# Designing an antibody Fv against a Burkholderiaceae regulator

The target was a putative transcriptional regulator from Burkholderiaceae, possibly just one domain of the full protein.

Target sequence: MKSAKQLIDELCADGFTQARIAELAEVTQATISRMQAGVSEGRAGTLRKLFEIHQQHFGDKTAEQVAA

Starting antibody Fv: VH: QVQLQESGPGLVKPSETLSLTCTVSGGSINGILDRWGWIRQPPGKGLEWIGSINHKGRTKYNPSLKSRVTISVDTSKNQFSLKMNSMTAADTAVYYCARTTPLIDKSSGQDAFGAFDYWGQGTLVTVSS VL: QSALTQPPSVSGAPGQRVAISCTGSSANIGKGNNVHWYQQLPRTAPKLLIYGNKPWNSGVPDRFSGSQSGTSASLVITGLQPEDEADYFCQSYDTRTGQLVFGTGTKVTVL

Computed backbone of the complex, before any changes:
Amino acid sequence: MKSAKQLIDELCADGFTQARIAELAEVTQATISRMQAGVSEGRAGTLRKLFEIHQQHFGDKTAEQVAA
Amino acid sequence: QVQLQESGPGLVKPSETLSLTCTVSGGSINGILDRWGWIRQPPGKGLEWIGSINHKGRTKYNPSLKSRVTISVDTSKNQFSLKMNSMTAADTAVYYCARTTPLIDKSSGQDAFGAFDYWGQGTLVTVSS
Amino acid sequence: QSALTQPPSVSGAPGQRVAISCTGSSANIGKGNNVHWYQQLPRTAPKLLIYGNKPWNSGVPDRFSGSQSGTSASLVITGLQPEDEADYFCQSYDTRTGQLVFGTGTKVTVL
């Protein structure tokens, strides 16, 4: 299971901002910043939303790239 | 794959409320990155974004239309809807429902609201007495 | 800004190159926000053609490409084909208003 930091780092490396991730996860940007810095894992609900964002984004890219 | 279909009356009297529904098939309305939008096109003219909604009911509206527009979602029916009050002849248009997915191009910076990748066929709404 | 500005029409012979401009402002294209392009064939819904500056998927012919610089964007069609005769719309996000804005539309005619 990827950590909150890993999920956020990978999304940001692929063009997301902390502000955008915060909007999607329905938390403050400060919460995302703390989680990305490794200072907090966040609440279970926030981590679930981060995983859903990550899974949809990278799953959609994979499907898009392999579409025949 | 994903398909969208508009439904509702093709004729609305002036001052009445337009009510349209978009049914999504071949995919789920529950995606966390997806936004579901309404766009209209007056005959022979360009496209105007009306508003968008996510699976939890969070909306964004075109500021010029916000005062008379309500968009809602019913995830159990895989549908979202448009209501537009106080219709006038200027509101005669083809109304489209569409999906947006926020795909991000790393090289160009942040764009949190992507493109409309699936569109319904559109439904003509005429405002006439 | 309620719309991005496009020329009303452009034309070219088969095999030629045409370019369609899309002019916005510092609040949309000038912020570096992506510009997307749609093709609308007669009596059909718009179809996503260019996502950002790249073809949306493998079904989009290589002859279509996008670019953006400053407050403007461009769609280029090389090797123009008769089936490219359509209306083309650009679209971006306006950060100031929170609005998805479309271009005014350009009719491409193949001579």

The site was mostly helical, taking in target A13, D14, A19, R20, E23, L24, K49, E52, I53, Q56, H57, D60 and K61, with G15, F16 and E26 in loops. Numbering runs sequentially along each chain and follows no antibody convention.

The structures were all computed, and the effect of each substitution was inferred from those models, not measured. Each design was built on, and compared with, the best so far, called the parent sequence. The starting Fv had no reliable placement on the target, so its residues had no contacts that could be assigned.

## The heavy-chain loops

The first design put proline into two loops, with heavy-chain I32->P in CDR-H1 and L103->P in CDR-H3. It was predicted to bind worse, and its placement remained uncertain. Proline restricts the backbone and removes an amide hydrogen, which either loop may have tolerated poorly.

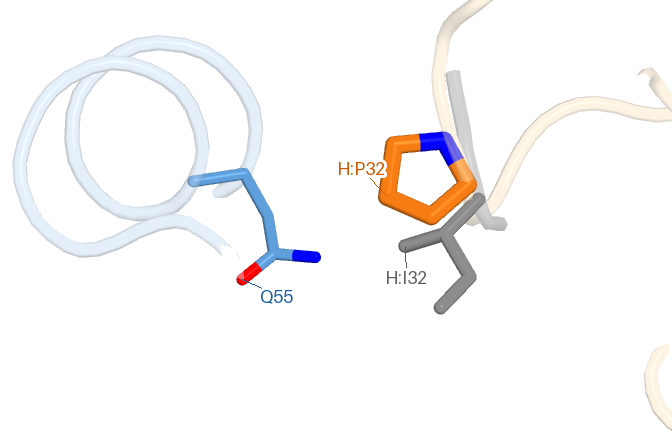
Heavy-chain I32->P near target Q55, with the old binder laid onto the new pose; in close-ups the old side chain is gray, the new one orange and target residues blue. These views use one predicted model apiece and draw its polar contacts as dashes; the text goes by what most predictions agree on, which may be fewer bonds.

Heavy-chain L33->I kept a hydrophobic side chain in CDR-H1 while moving its branch point closer to the backbone. The predicted effect was negative. No dependable pose emerged, so there were no contacts to explain why.

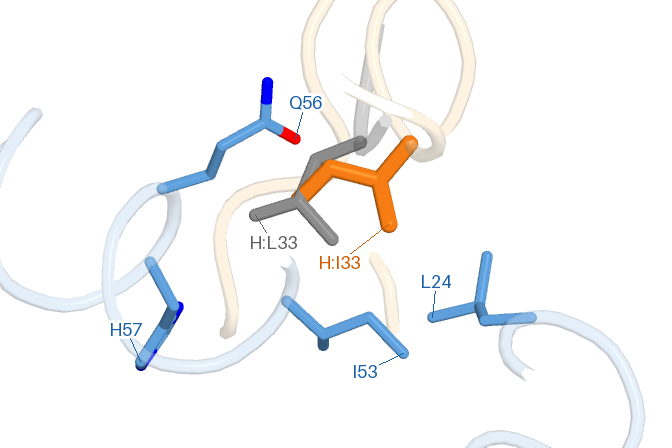
Heavy-chain L33->I with target L24, I53, Q56 and H57.

Heavy-chain L33->Y came with T101->R in CDR-H3, enlarging both side chains and adding a positive charge. This pair was predicted to be deleterious. The Fv still had no settled position, and the loss could have come from either substitution.

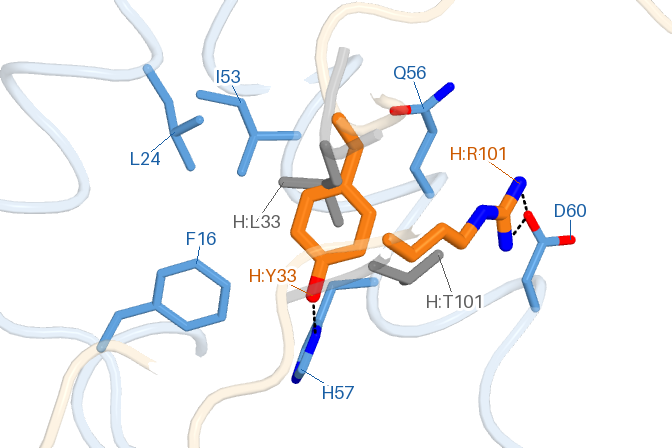
Heavy-chain L33->Y and T101->R with target F16, L24, I53, Q56, H57 and D60.

At the same positions, heavy-chain L33->D and T101->I introduced an acid and a branched hydrocarbon. The design was predicted to bind worse, again without a trustworthy pose. Every replacement of L33 had now accompanied a decline, hinting that leucine suited this loop, although only isoleucine was tried alone.

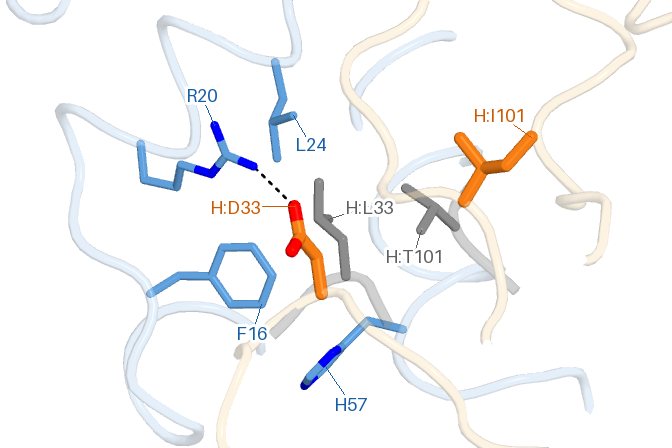
Heavy-chain L33->D and T101->I with target F16, R20, L24 and H57, the old binder laid onto the new pose.

Heavy-chain K56->R preserved a positive charge in CDR-H2, while Q110->P stiffened CDR-H3. Together they were predicted to be about neutral. The placement stayed unresolved, and the starting Fv remained the parent sequence.

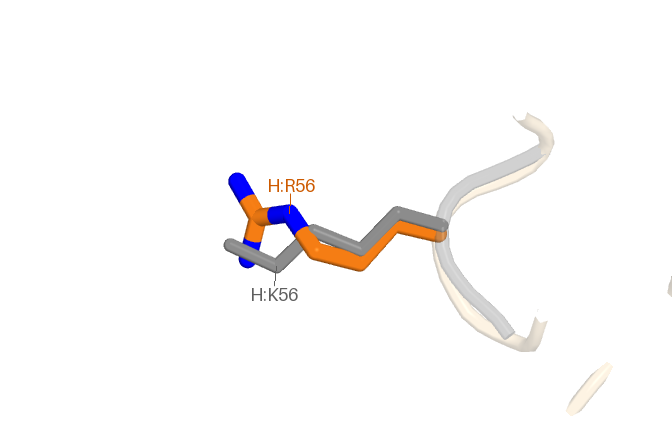
Heavy-chain K56->R, with the old binder laid onto the new pose and no target residue close enough to draw.

Heavy-chain K56->Y exchanged that lysine for an uncharged aromatic residue. The design was predicted to bind better and became the parent sequence. The Fv now adopted a defined pose, with Y56 resting against target E26. A broad, fairly rigid ring probably offered a better packing surface than the flexible lysine had.

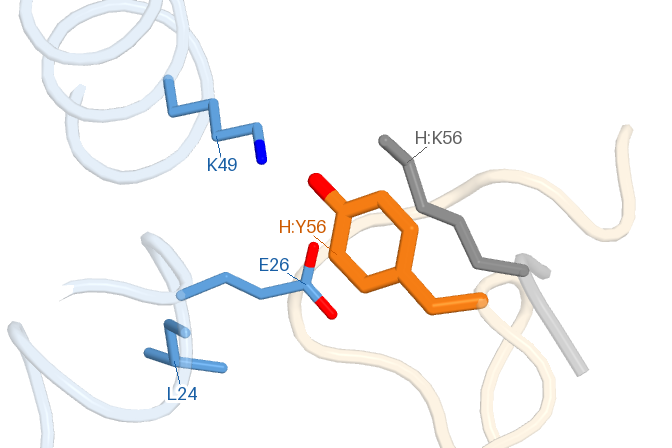
Heavy-chain K56->Y with target L24, E26 and K49.

## CDR-H1 and the target helices

The next design combined heavy-chain I32->W and K106->L. In the parent sequence, I32 lay against target K49, E52 and I53, and its backbone hydrogen-bonded to Q56. K106, in CDR-H3, leaned on target D14 and shared a backbone-to-backbone hydrogen bond with it. The predicted effect was strongly negative, and the defined pose disappeared. Tryptophan may have been too bulky for the isoleucine's place, though losing a lysine beside an aspartate could also have mattered.

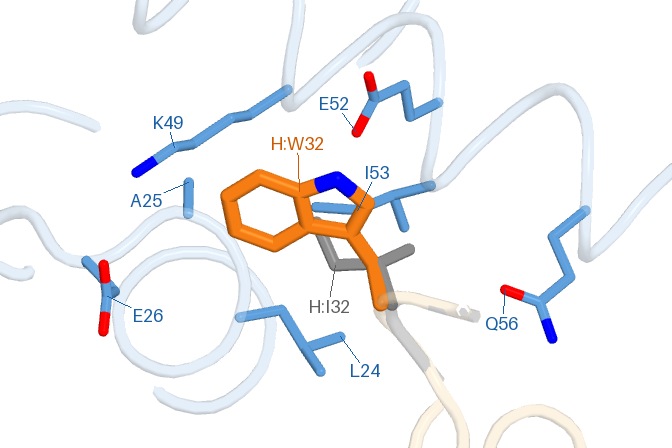
Heavy-chain I32->W with target K49, E52, I53 and Q56, the variant laid onto the parent sequence's pose.

Heavy-chain I32->F changed only the residue nestled against target K49, E52 and I53. It was predicted to bind far worse, and the Fv could not be placed reliably. An aromatic ring here was thus enough to do the damage. The likely reason was shape, with a compact aliphatic side chain fitting this helix surface where a ring did not.

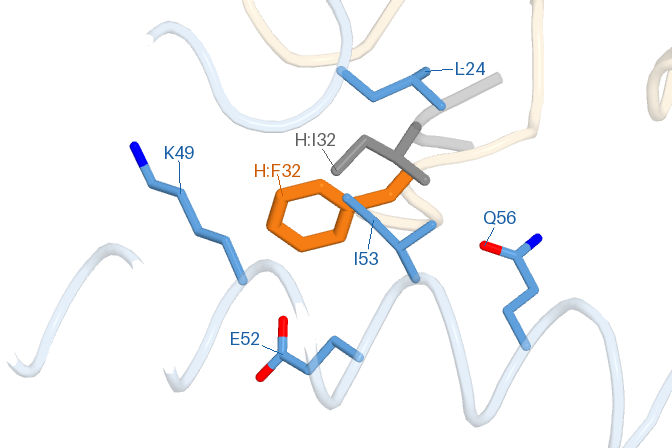
Heavy-chain I32->F with target L24, K49, E52, I53 and Q56.

Heavy-chain R35->I replaced an arginine that formed a salt bridge with target E23 but also sat near the like charge of target R20. The substitution was predicted to be highly deleterious, leaving no credible pose. Pairing with E23 apparently outweighed any repulsion from R20, and isoleucine had neither the charge nor the reach to stand in.

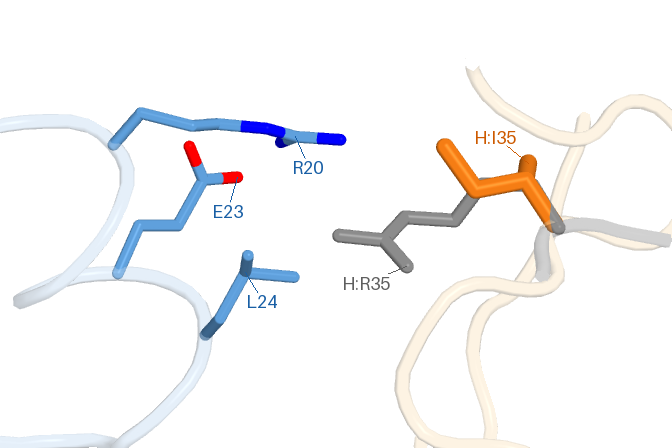
Heavy-chain R35->I with target R20, E23 and L24, the variant laid onto the parent sequence's pose.

## CDR-H3 and the surface from G15 to L24

Heavy-chain D34->K and P102->F were made together. D34 had hydrogen-bonded to target Q56, while P102 only grazed target R20. This design was predicted to bind far better and took over as the parent sequence.

The pose shifted. F102 packed against target L24, while K34 made no consistent contact. Heavy-chain R35 gained a hydrogen bond to the backbone of target E23 and no longer sat close to R20. Heavy-chain N54 hydrogen-bonded to target E26, Y56 moved from E26 to K49, and I104 left target H57. Covering a leucine with a phenyl ring was a plausible source of the gain, but the charge reversal at position 34 might also have helped reseat the Fv, and neither was tried alone.

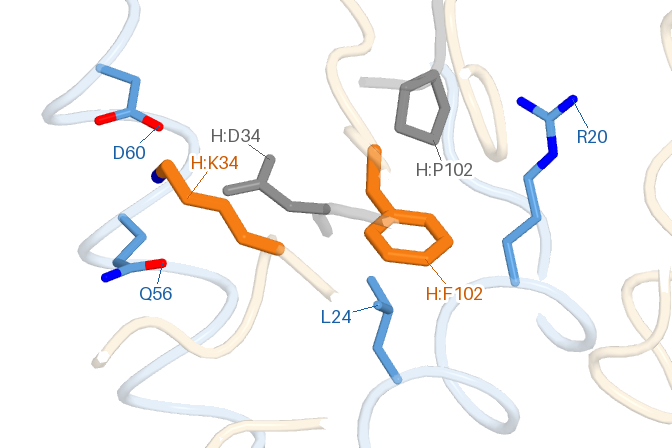
Heavy-chain P102->F and D34->K with target R20, L24, Q56 and D60.

Heavy-chain F102->P restored the proline at the position facing target L24, and I104->E put an acid in place of a residue lying on target G15, F16 and R20. The pair was predicted to bind much worse, and no clear pose survived. Stripping two hydrophobic side chains from CDR-H3 probably cost more than any attraction between glutamate and R20 could repay. Because both changed, this did not isolate the value of F102.

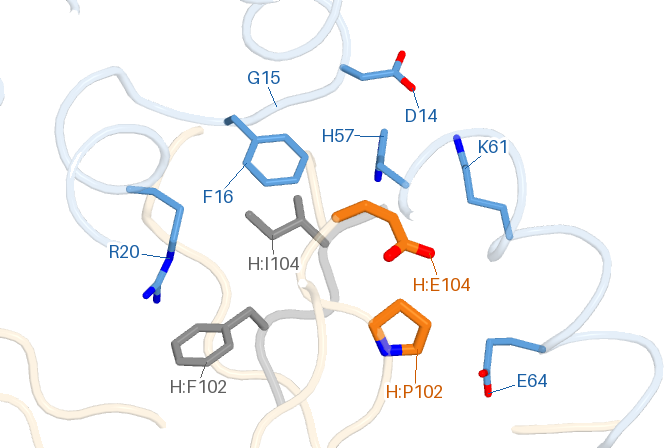
Heavy-chain I104->E and F102->P with target D14, G15, F16, R20 and H57.

Heavy-chain I104->K put the opposite charge at the position touching target G15, F16 and R20. It came with light-chain R96->P, at a CDR-L3 position with no lasting target contact. The predicted effect was large and negative. K104 retained only the contact with G15, and light-chain P96 stayed off the target. Heavy-chain R58 gained a salt bridge to target E26, but R35 lost its hydrogen bond to the E23 backbone. Poor results with both charges suggested that position 104 needed a hydrophobic residue, although each had a companion substitution.

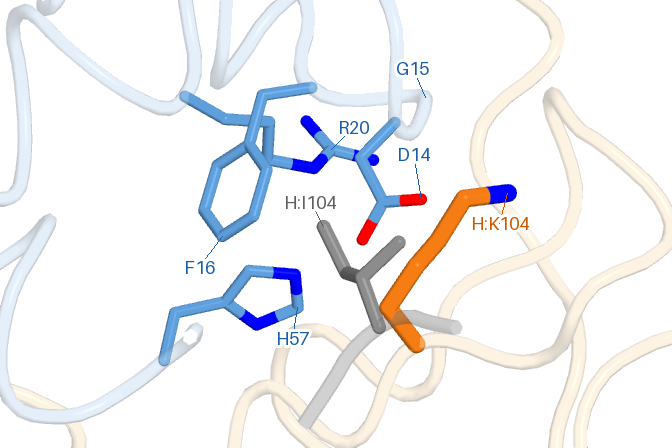
Heavy-chain I104->K with target D14, G15, F16, R20 and H57.

## CDR-H2 and the surrounding contacts

Heavy-chain G31->N added a side chain where glycine had just brushed target Q56, and R58->H shortened a CDR-H2 residue lying against target E26. The combination was predicted to be beneficial and was carried forward as the parent sequence.

N31 packed against Q56, and H58 hydrogen-bonded to E26 while still resting on it. Heavy-chain H55 gained a hydrogen bond to target E52 and K106 picked up contact with target G15, whereas the backbones of heavy-chain I32 and L33 lost their hydrogen bonds to Q56. A closer polar fit around E26 and E52 may have explained the gain, but the credit could not be divided between the substitutions.

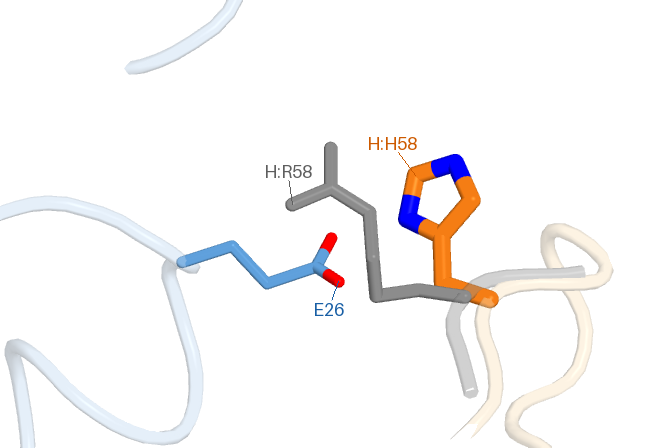
Heavy-chain R58->H with target E26.

Heavy-chain R35->D reversed the charge of the arginine that packed on target E23, formed a salt bridge with it and hydrogen-bonded to its backbone. Alongside it, light-chain N34->Y enlarged a CDR-L1 residue at the fringe of target R20. The design was predicted to bind far worse. Neither new residue held a contact, and the pose shifted, separating heavy-chain I32 from target K49, F102 from L24 and D105 from K61. An acid facing E23 was the likelier culprit, given the earlier cost of removing R35 alone.

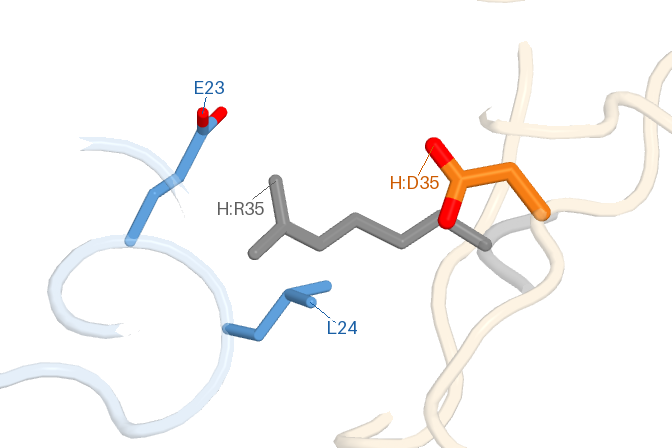
Heavy-chain R35->D with target E23 and L24.

Heavy-chain Y56->R replaced the tyrosine that now lay along target K49 and hydrogen-bonded to E52. The predicted effect was negative. Arginine still packed on K49 and even formed a salt bridge with E52. Elsewhere, however, heavy-chain R35 lost its salt bridge and backbone hydrogen bond to target E23, and F113 came away from L24. The ring may have seated the Fv in a way that a flexible, charged side chain could not.

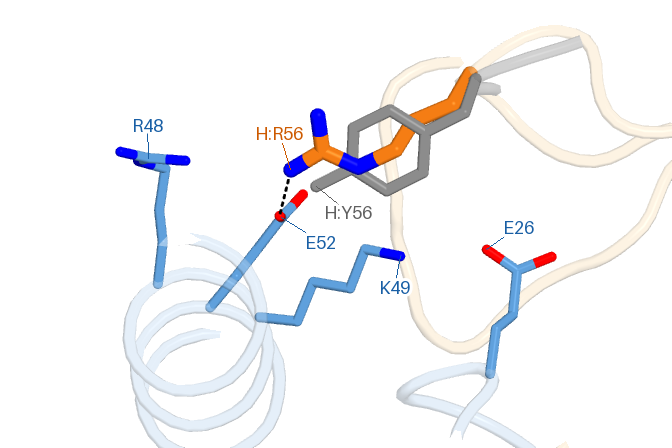
Heavy-chain Y56->R with target E26, R48, K49 and E52.

Heavy-chain Y56->T put a small hydroxyl-bearing residue at the same K49 and E52 contact. It was paired with light-chain T95->N, where threonine had rested on target A19 and R20. The pair was predicted to be deleterious. Neither replacement kept a stable contact. Heavy-chain K60 found a salt bridge with target E23, but R35 lost its own, K106 left target G15 and F113 left L24. Threonine was probably too short to replace tyrosine, though the light-chain substitution could have shared the blame.

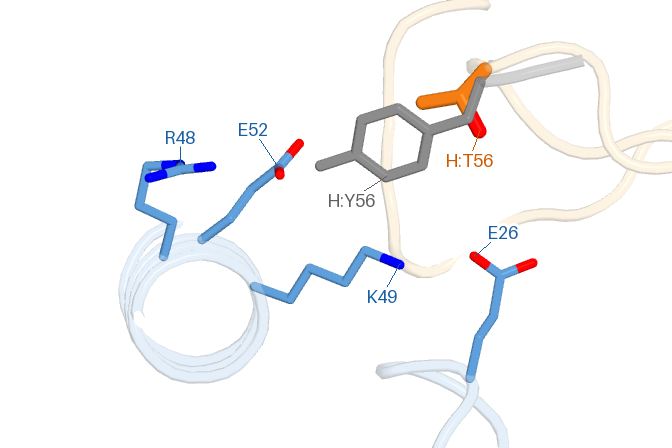
Heavy-chain Y56->T with target E26, R48, K49 and E52.

Heavy-chain K106->W placed a large ring where lysine had packed on target D14 and G15. It was predicted to bind worse. The tryptophan settled against target K61 and E64 instead. Heavy-chain F102 gained packing on target E23 and D111 on R20, and K60 formed a salt bridge with E23. Meanwhile, the salt bridges from heavy-chain R35 to E23 and D105 to K61 broke, and F113 lost L24. The new packing seemed to come at the expense of more useful contacts, consistent with lysine suiting the acidic D14 edge better than a hydrophobic residue.

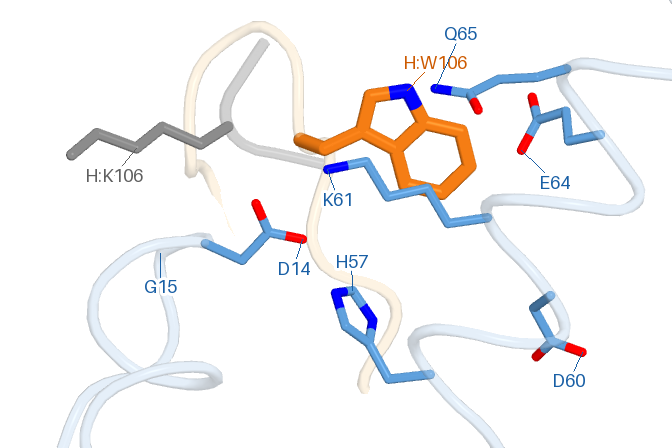
Heavy-chain K106->W with target D14, G15, K61 and E64.

Heavy-chain L33->D and N54->D introduced two acids. L33 had packed against target Q56 and H57, and N54 had hydrogen-bonded to target E26. The predicted effect was severely negative, and the Fv no longer had a dependable pose. Aspartate at position 54 would lack the amide's hydrogen-bond donor and repel E26, while at position 33 it would remove hydrophobic packing. Either could have accounted for the loss.

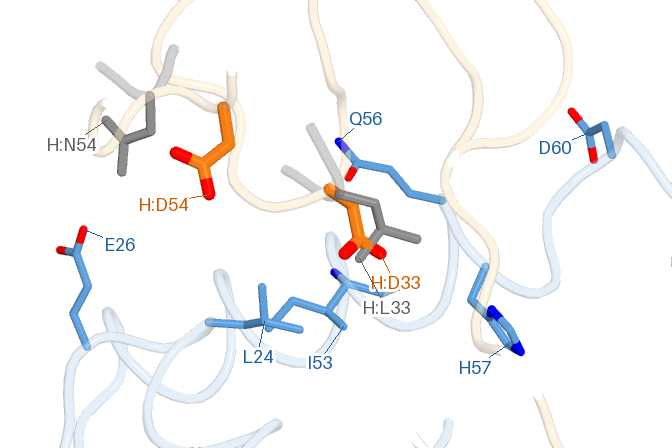
Heavy-chain L33->D and N54->D with target L24, E26, I53, Q56, H57 and D60.

## The interface as a whole

The best design overall carried heavy-chain G31->N, D34->K, K56->Y, R58->H and P102->F, with the light chain unchanged. It was predicted to bind far better than the starting Fv, and its interface was modelled with confidence.

Final sequence: VH: QVQLQESGPGLVKPSETLSLTCTVSGGSINNILKRWGWIRQPPGKGLEWIGSINHYGHTKYNPSLKSRVTISVDTSKNQFSLKMNSMTAADTAVYYCARTTFLIDKSSGQDAFGAFDYWGQGTLVTVSS VL: QSALTQPPSVSGAPGQRVAISCTGSSANIGKGNNVHWYQQLPRTAPKLLIYGNKPWNSGVPDRFSGSQSGTSASLVITGLQPEDEADYFCQSYDTRTGQLVFGTGTKVTVL

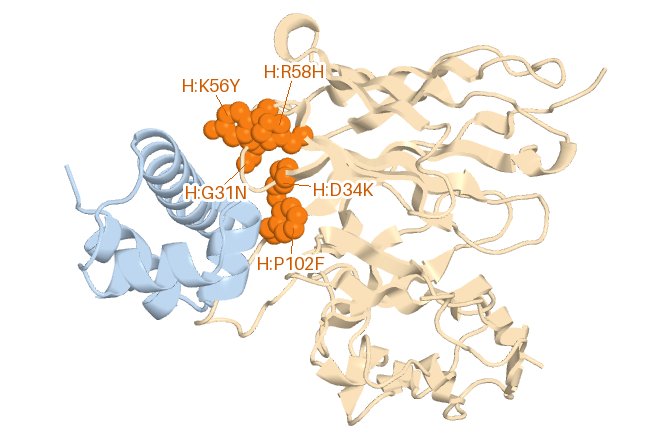
The whole final complex, with the target pale blue, the binder pale orange and side chains that differ from the start shown as orange spheres.

The predictions favored a binder that combined fitted hydrophobic packing with hydrogen-bond donors aimed at the target's glutamates. The clearest preferences, each supported by a lone substitution, were on the heavy chain: isoleucine at 32 against target K49, E52 and I53, arginine at 35 for E23, tyrosine at 56 for K49 and E52, and lysine at 106 beside D14 and G15.

With less direct evidence, they favored hydrophobic heavy-chain residues at 33 against target Q56 and H57, at 102 over L24 and at 104 over G15, F16 and R20. Polar heavy-chain N54 and H58 served target E26, and N31 lay against Q56. Other modelled contacts were never probed alone: heavy-chain H55 with target E52, D105 with K61, D111 with R20 and F113 with R20 and L24, plus light-chain Y93 with target E23 and T95 with A19 and R20.

The predictions argued against aromatic rings at heavy-chain 32, tryptophan at 106, a charge at 104, and acids facing target E23 or E26. They also gave little reason to pursue a new salt bridge if it came at the cost of heavy-chain R35's hold on target E23 or the packing over L24.